The target was OPG106, a poxvirus dual-specificity protein phosphatase. Its binding site consisted of a largely helical surface and neighbouring loops, and the binder was a nanobody (VHH). All structures and effects described here were computed, and none rests on a binding measurement.

Target sequence: MDKKSLYKYLLLRSTGDMHKAKSPTIMTRVTNNVYLGNYKNAMDAPSSEVKFKYVLNLTMDKYTLPNSNINIIHIPLVDDTTTDISKYFDDVTAFLSKCDQRNEPVLVHCAAGVNRSGAMILAYLMSKNKESLPMLYFLYVYHSMRDLRGAFVENPSFKRQIIEKYVIDKN

Starting nanobody: QWQLVESGGGLVQAGGSLRLSCTASGFNFLLTNLGWYRQTAGNEREWVAFIRNNGRTNYADSVKGRFTISRDNAKNTVYLQMNSLKPEDTAVYYCAATLRYFKKISWGQGTPVTVSS

Predicted structure:
């Protein structure tokens, strides 16, 4: 299957039951230490029962969390169809992997917890793929996350960048 | 790699209760849908209950109102609370994890339940 046909197939199979899914308001634990959330979840992180070591801020808004020991990592991204997020995949997925290995909780967030942060979470989950069928693993992860959160990685450009890195370019 | 270990089976009188447990390892439990099946001698394995990663549940008609499936994501454990047990509930109970697009079911070893009259 050529690259164009594979993109078309995966886009069809990842948008085939498009409903107006609502953005989740509660952060989601995705692995033992990695959480996905929205802007409000990040503002509330210092008072969370989860003792976050890090917050990965993917919004354009640079902020501080005073009276906390939380380390804020800021990668400002625009949620549009022209932003190249794929240049951060290796660094972000390696960082999240270290957080899991060291039992250091991290909240990955954007404004709504859907596209920018969802894409980095999807990249991370794809990077852990040990199956020989990355196309089926993409569908498994994507739909499992939609079942869990509702709205998840609806930006088609971000979805394409993940498919390129983890399905087409995966050896 | 995927491991499912059931426990909590045993002998109980009709009308009694048991709680089955299934502890999972080797996969991302948080993303995975889980279920319980049962099998009597000479018969095919029968679906009992299902719980999705978002907490939604479904039950076979024969157990609705008597059995409750639940999950504890912090402990990587799924439960089957069985109340008002009947002799026809006697079976080996299996925990199952479903790989949605891979058409694969991972099974535990089973835990026997005997309901005496």
């Amino acid at each position: 299957m050529d690259k164009k046909s594979l993109y078309k197939y995966l886009l069809l199979r990842s948008t085939g039951d498009m409903h107006k899914a609502k953005s989740p308001t509660i952060m989601t634990r995705v692995t033992n230490n990695v959480y996905l959330g929205n802007y409000k979840n990040a503002m509330d992180a210092p008072s969370s029962e989860v003792k976050f070591k890090y917050v990965l801020n993917l919004t354009m808004d640079k902020y501080t969390l005073p009276n906390s020991n939380i380390n804020i990592i800021h990668i400002p991204l625009v949620d549009d169809t022209t932003t190249d997020i794929s240049k951060y995949f290796d660094d972000v997925t390696a960082f999240l992997s270290k957080c899991d290995q060291r039992n250091e909780p991290v909240l990955v967030h954007c404004a709504a917890g859907v596209n920018r942060s969802g894409a980095m979470i999807l990249a991370y989950l794809m990077s852990k793929n040990k199956e020989s069928l990355p196309m089926l693993y993409f569908l498994y992860v994507y739909h499992s996350m939609r079942d869990l959160r509702g709205a998840f990685v609806e930006n088609p450009s971000f979805k394409r960048q993940i498919i390129e890195k983890y399905v087409i370019d995966k050896n | 790699q995927w491991q499912l270990v059931e426990s909590g089976g045993g002998l109980v009188q009709a009308g009694g209760s048991l709680r089955l447990s299934c502890t999972a390892s080797g996969f991302n439990f948080l993303l995975t849908n889980l279920g319980w099946y049962r099998q009597t001698a000479g018969n095919e394995r029968e679906w009992v209950a299902f719980i999705r990663n978002n907490g939604r549940t479904n039950y076979a008609d024969s157990v609705k109102g008597r059995f409750t499936i639940s999950r504890d994501n912090a402990k990587n454990t799924v439960y089957l609370q069985m109340n008002s047990l009947k002799p026809e509930d006697t079976a080996v109970y299996y925990c199952a994890a479903t790989l949605r697009y891979f058409k694969k079911i991972s099974w535990g070893q089973g835990t026997p339940v005997t309901v005496s009259s």

Residues are numbered sequentially along each chain, without an antibody scheme. At the start, CDR1 Asn28 and Leu30 met the target loop from Arg29 to Thr31, while CDR1 Leu31 lay against target Ser144 and Met145. In CDR2, Asn53 and Asn54 hydrogen-bonded to the helical backbone, and in CDR3, Tyr101 and Phe102 covered a mostly hydrophobic stretch from target Glu131 to His143. Binder Arg52 and Arg100 formed salt bridges with target Asp147.

Each mutant carried one edit to the working design, meaning the best nanobody up to that point.

## Mutant 1: p.Asn53Arg

The CDR2 edit p.Asn53Arg was expected to reduce affinity and was not kept. Asn53 had hydrogen-bonded to the backbone of target Ser144, whereas the arginine mutant could not be placed reliably. Arginine may be too long for such a close approach to the helix.

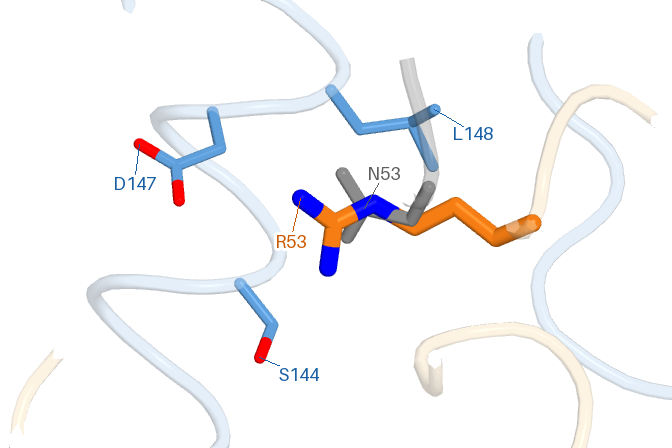
The edit p.Asn53Arg near target Ser144, Asp147 and Leu148, with the old side chain in gray, the new one in orange and target residues in blue. Here and below, any dashes link polar atoms that lie close in one sampled model; the discussion ignores those that don't recur across predictions.

## Mutant 2: p.Asn53Asp

At the same position, p.Asn53Asp was expected to reduce affinity sharply and was also dropped. No dependable binding mode emerged. Aspartate matches asparagine in size but is charged and lacks its amide donor, suggesting that the target Ser144 backbone needed a compact hydrogen-bond donor.

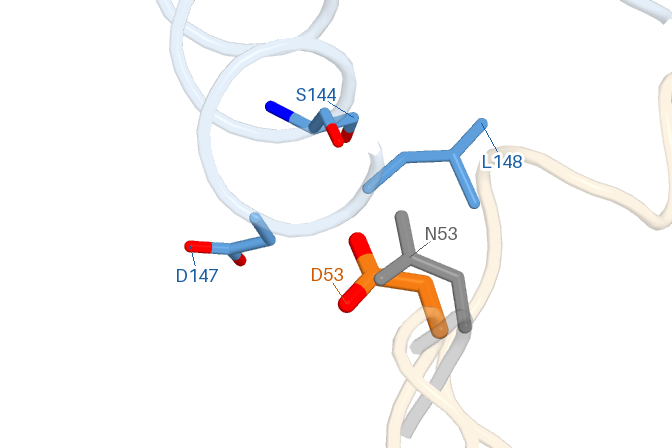
The p.Asn53Asp mutant laid onto the earlier design's pose, beside target Ser144, Asp147 and Leu148.

## Mutant 3: p.Phe102Leu

In CDR3, p.Phe102Leu was expected to enhance affinity and entered the working design. Leucine retained phenylalanine's contacts with target Leu136 and Tyr137 but exchanged Glu131 and Leu133 for Ser132 and Tyr140. The smaller, branched side chain probably fitted this hydrophobic helical surface better than a flat ring.

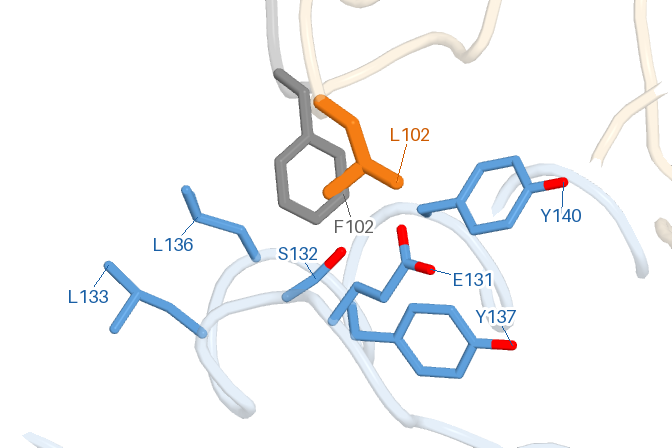
The edit p.Phe102Leu among target Glu131 to Leu133, Leu136, Tyr137 and Tyr140.

## Mutant 4: p.Asn54Phe

A large reduction in affinity was expected from p.Asn54Phe in CDR2, so asparagine stayed. Asn54 only grazed target Asp147 and Leu148 in the working design, yet its replacement left the complex uncertain. Those light contacts hardly explained the loss, although a bulky ring may have lacked room.

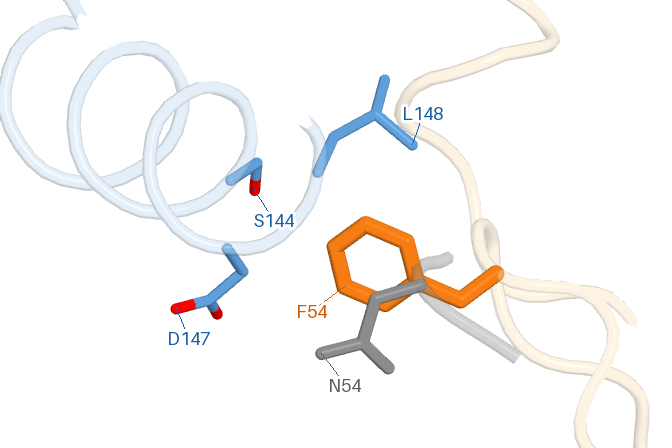
The edit p.Asn54Phe beside target Ser144, Asp147 and Leu148.

## Mutant 5: p.Leu31Ile

The CDR1 edit p.Leu31Ile left expected affinity about the same and was not adopted. Isoleucine stayed against target Ser144, added a backbone hydrogen bond to it, and traded Leu125 and Met145 for Tyr140 and Val141. Binder Trp2 also reached target Tyr140, but binder Tyr101 and Leu102 lost that ring, and Leu102 left target Tyr137. Gains and losses may have cancelled.

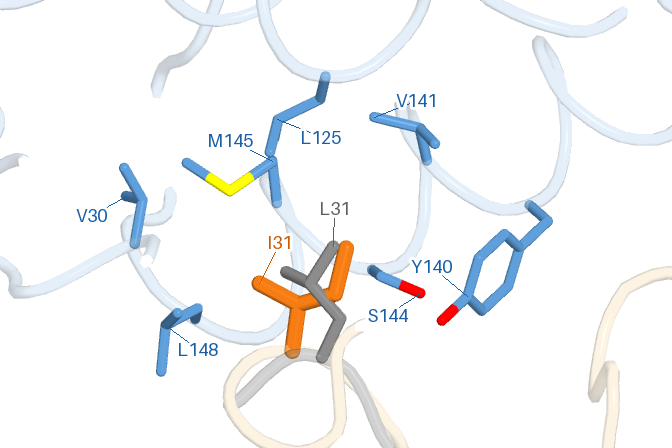
The edit p.Leu31Ile among target Leu125, Tyr140, Val141, Ser144 and Met145.

## Mutant 6: p.Leu102Trp

Returning a ring to this CDR3 position with p.Leu102Trp was expected to reduce affinity, and leucine remained. Tryptophan reproduced the earlier phenylalanine contacts, giving up target Ser132 and Tyr140. Binder Tyr101 also lost target Tyr140, and binder Leu31 lost target Leu125. Both aromatic residues thus seemed to seat the loop less well than leucine.

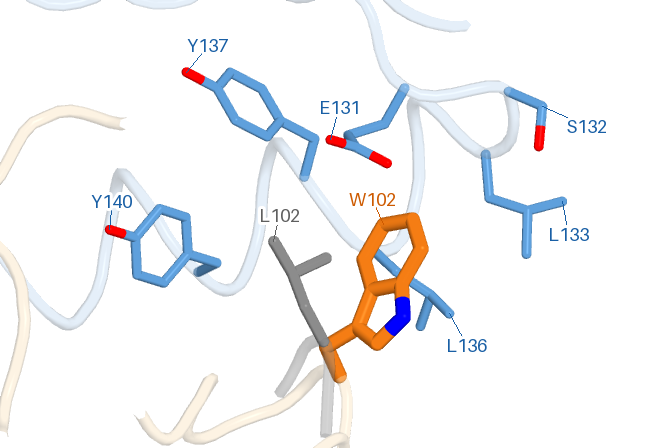
The edit p.Leu102Trp among target Glu131 to Leu133, Leu136, Tyr137 and Tyr140.

## Mutant 7: p.Leu31Arg

With p.Leu31Arg in CDR1, expected affinity fell steeply, and the edit was discarded. Leucine had rested against target Leu125, Ser144 and Met145, but arginine gave no trustworthy arrangement. This mostly nonpolar patch, which had accepted isoleucine, probably could not accommodate a long, charged side chain.

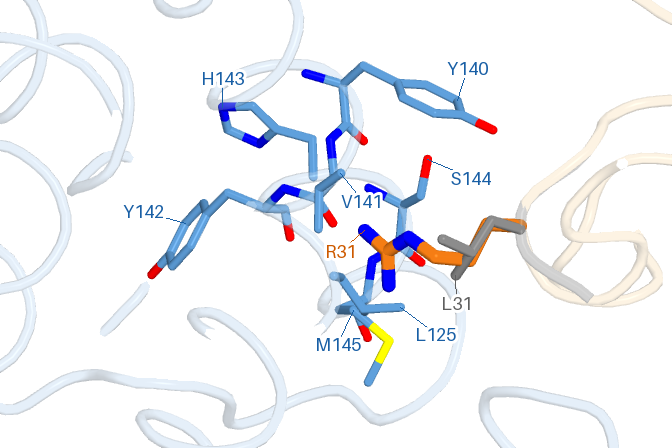
The p.Leu31Arg mutant laid onto the earlier design's pose, near target Leu125 and Tyr140 to Met145.

## Mutant 8: p.Leu30Ile

Enhanced affinity was expected from the CDR1 edit p.Leu30Ile, which was carried forward. Both isomers touched target Arg29, Val30 and Thr31, so the contacts did not explain the gain. Branching closer to the backbone may have suited the shape of this target loop.

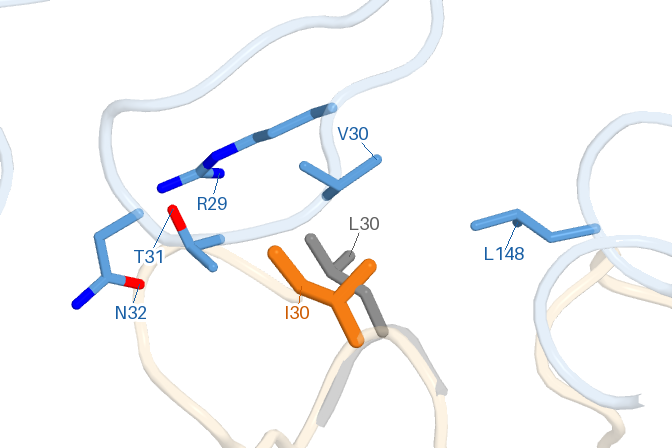
The edit p.Leu30Ile beside target Arg29 to Asn32 and Leu148.

## Mutant 9: p.Thr32Leu

Further along CDR1, p.Thr32Leu was expected to reduce affinity greatly and was rejected. In the working design, Thr32 hydrogen-bonded to target Tyr140, while the mutant had no well-defined position on the target. Leucine removed the hydroxyl and added bulk, and either change could have been responsible.

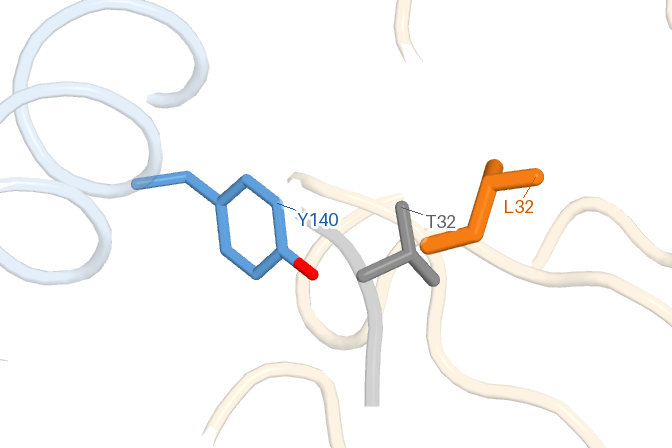
The edit p.Thr32Leu next to target Tyr140.

## Mutant 10: p.Thr32Arg

The edit p.Thr32Arg was expected to leave affinity essentially unchanged, so threonine stayed. Arginine preserved the hydrogen bond to target Tyr140 and also lay against it. Elsewhere, binder Asn54 gained packing with target Asp147, and binder Leu99 and Leu102 with Glu131, while binder Ile30 and Asn53 lost target Val30 and Leu148, respectively. Tolerance of so large a residue suggested that hydrogen bonding mattered more than size here.

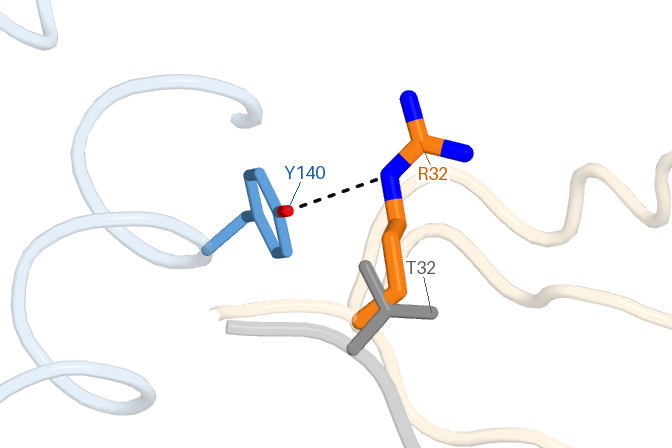
The edit p.Thr32Arg next to target Tyr140.

## Mutant 11: p.Leu99Asp

In CDR3, p.Leu99Asp was expected to enhance affinity greatly and joined the working design. Aspartate lay against target Tyr140 just as leucine had, leaving the gain unexplained by contacts. A short, acidic side chain may have favored the loop's conformation or the local electrostatics, but it formed no modelled salt bridge with the target.

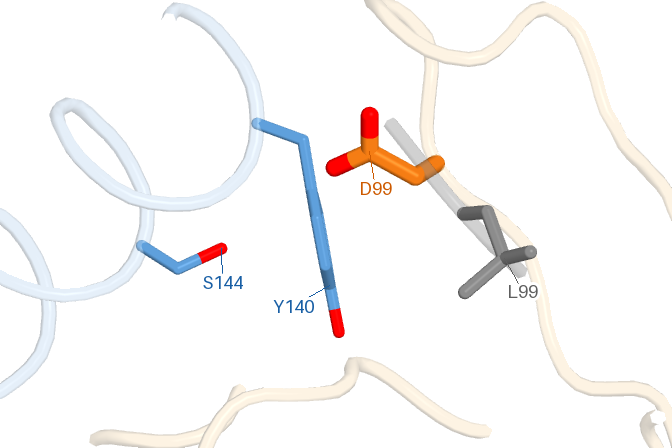
The edit p.Leu99Asp near target Tyr140 and Ser144.

## Mutant 12: p.Tyr101Leu

Expected affinity was much reduced by p.Tyr101Leu in CDR3, and tyrosine was retained. Both residues contacted target Leu139, Tyr140 and His143. The partners alone therefore offered no explanation, though a broad aromatic ring plausibly covered them more fully than leucine could.

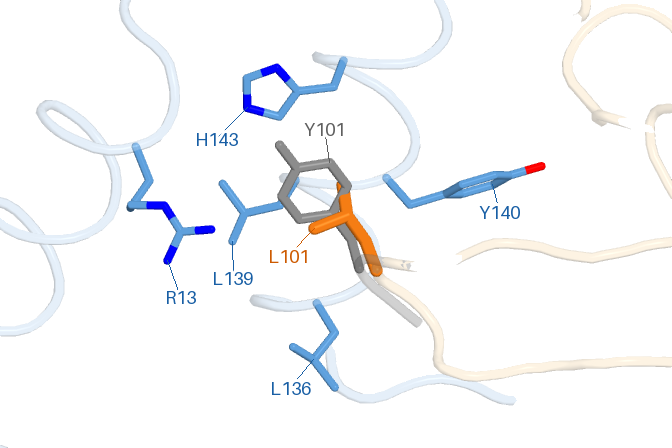
The edit p.Tyr101Leu near target Leu139, Tyr140 and His143.

## Mutant 13: p.Thr32Ile

The CDR1 edit p.Thr32Ile was expected to reduce affinity strongly and was set aside. The hydrogen bond to target Tyr140 gave way to a marginal contact. Binder Ile30 moved from target Arg29 and Thr31 to Leu148, and binder Leu31 from target Leu125 to Tyr140, suggesting that the bond had helped position CDR1.

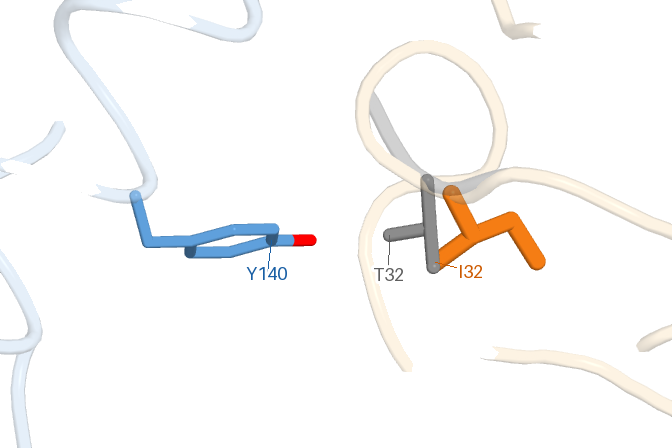
The edit p.Thr32Ile next to target Tyr140.

## Mutant 14: p.Asn28Ile

For p.Asn28Ile, also in CDR1, the expected reduction in affinity was large, and asparagine stayed. Isoleucine lost the hydrogen bond to the target Val30 backbone and touched target Lys128 instead. Binder Ile30 and Leu31 shifted as in the preceding mutant, and a new backbone hydrogen bond from binder Gln1 to target Glu131 did not compensate. Asn28 probably tethered CDR1 to the target loop.

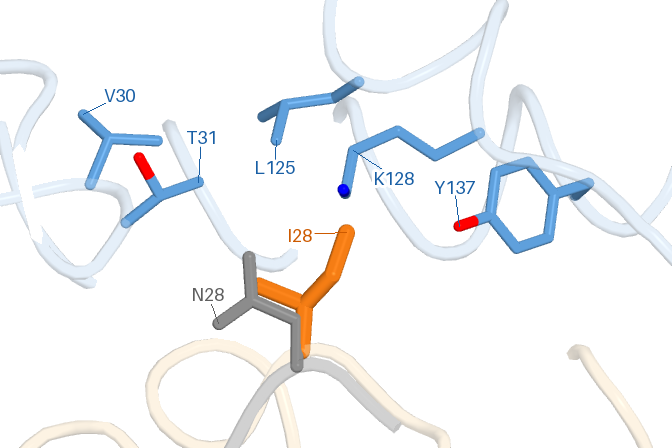
The edit p.Asn28Ile with target Val30, Thr31, Leu125, Lys128 and Tyr137.

## Mutant 15: p.Tyr101Trp

No appreciable change in affinity was expected from p.Tyr101Trp, and the working design stood. Tryptophan kept this CDR3 position's contacts with target Leu139, Tyr140 and His143 and extended to Arg13. Together with the leucine result, this suggested a preference for an aromatic ring, with little benefit from extra reach.

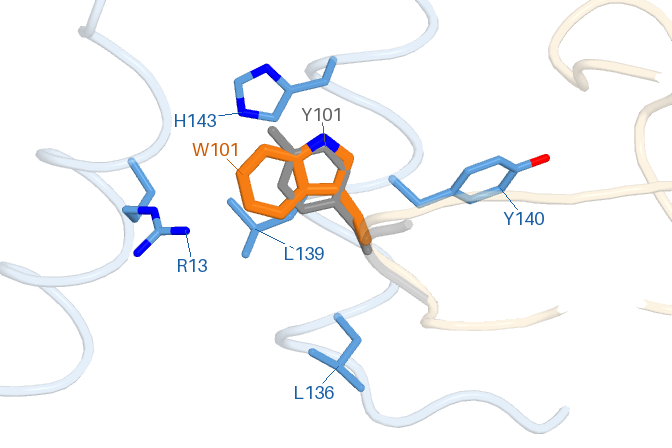
The edit p.Tyr101Trp near target Arg13, Leu139, Tyr140 and His143.

## Mutant 16: p.Thr32Val

Back in CDR1, p.Thr32Val was expected to reduce affinity severely and was not kept. Valine touched target Tyr140 without hydrogen bonding. Binder Leu31 exchanged target Leu125 for Tyr140, and binder Asn54 lost its bond to the target Asp147 backbone. Because valine nearly matches threonine in shape, this mutant pointed most directly to the importance of the hydroxyl.

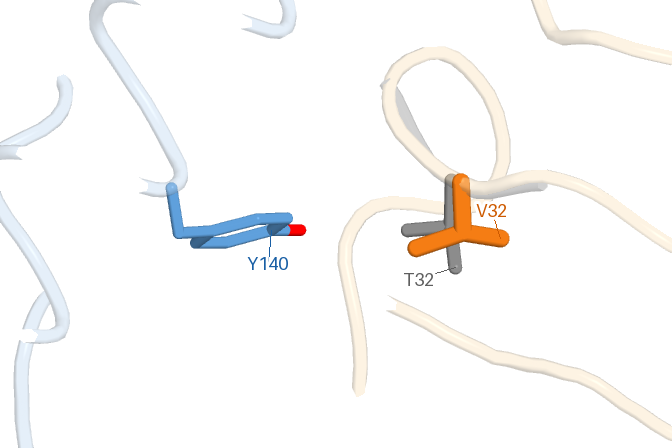
The edit p.Thr32Val next to target Tyr140.

## Mutant 17: p.Asp99Tyr

Reduced affinity was expected for p.Asp99Tyr in CDR3, so aspartate remained. Tyrosine still rested on target Tyr140, and the contacts again did not account for the difference. Aspartate's advantage over both leucine and tyrosine may have come from its size, its charge or both.

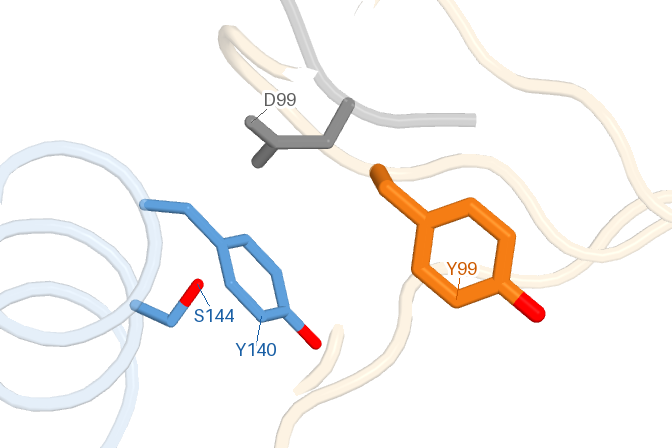
The edit p.Asp99Tyr near target Tyr140 and Ser144.

## Mutant 18: p.Ile30Lys

The CDR1 edit p.Ile30Lys was expected to reduce affinity by a wide margin and was dropped. Isoleucine had lain against target Arg29 and Thr31, whereas the lysine mutant could not be positioned with confidence. Lysine may have sacrificed compact packing while bringing a like charge close to target Arg29.

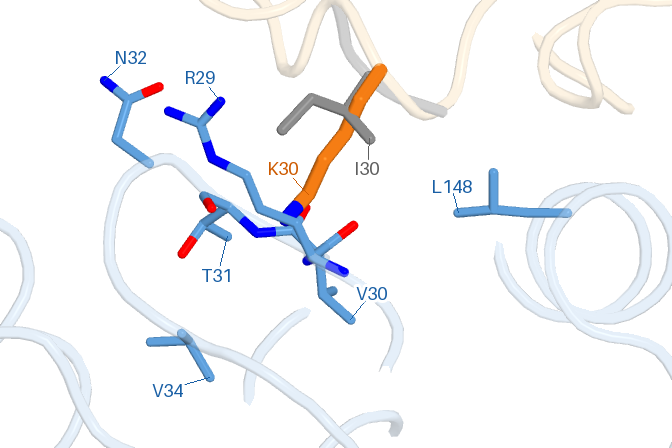
The p.Ile30Lys mutant laid onto the earlier design's pose, beside target Arg29 to Asn32, Val34 and Leu148.

## The best design and the target's preferences

The best design combined p.Phe102Leu, p.Leu30Ile and p.Leu99Asp. Its interface was modelled with confidence, and its expected affinity was far above that of the starting nanobody.

Final nanobody: QWQLVESGGGLVQAGGSLRLSCTASGFNFILTNLGWYRQTAGNEREWVAFIRNNGRTNYADSVKGRFTISRDNAKNTVYLQMNSLKPEDTAVYYCAATDRYLKKISWGQGTPVTVSS

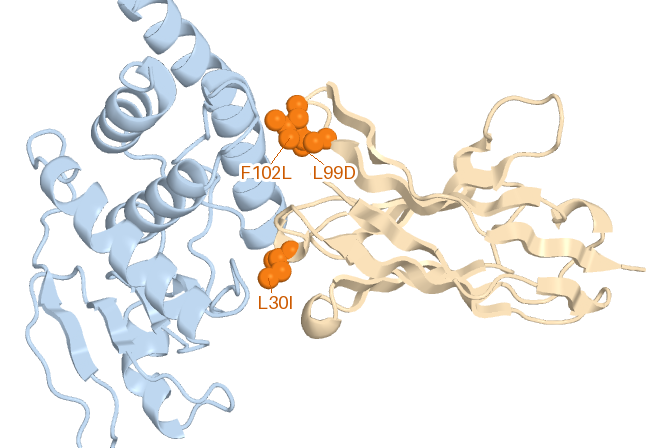
The whole final complex, with the target in pale blue, the binder in pale orange and side chains that differ from the start as orange spheres.

The predictions favored a binder that surrounded target Tyr140 from both CDR1 and CDR3. At binder position 32, this meant a side chain able to hydrogen-bond to it, with threonine and arginine performing similarly. In CDR3, it meant aspartate at 99, tyrosine or tryptophan at 101, and leucine at 102.

Around this centre, the predictions favored aliphatic packing and small polar anchors. Binder Ile30 suited target Arg29 and Thr31, and either leucine or isoleucine at binder position 31 suited the surface near target Ser144. Binder Asn28, Asn53 and Asn54 hydrogen-bonded to the backbone of target Val30, Ser144 and Asp147, respectively.

On the binder, the predictions argued against hydrophobic replacements at 28, 32, 54 and 99, positive charge at 30 and 31, either charge at 53, loss of the ring at 101, and aromatic bulk at 102.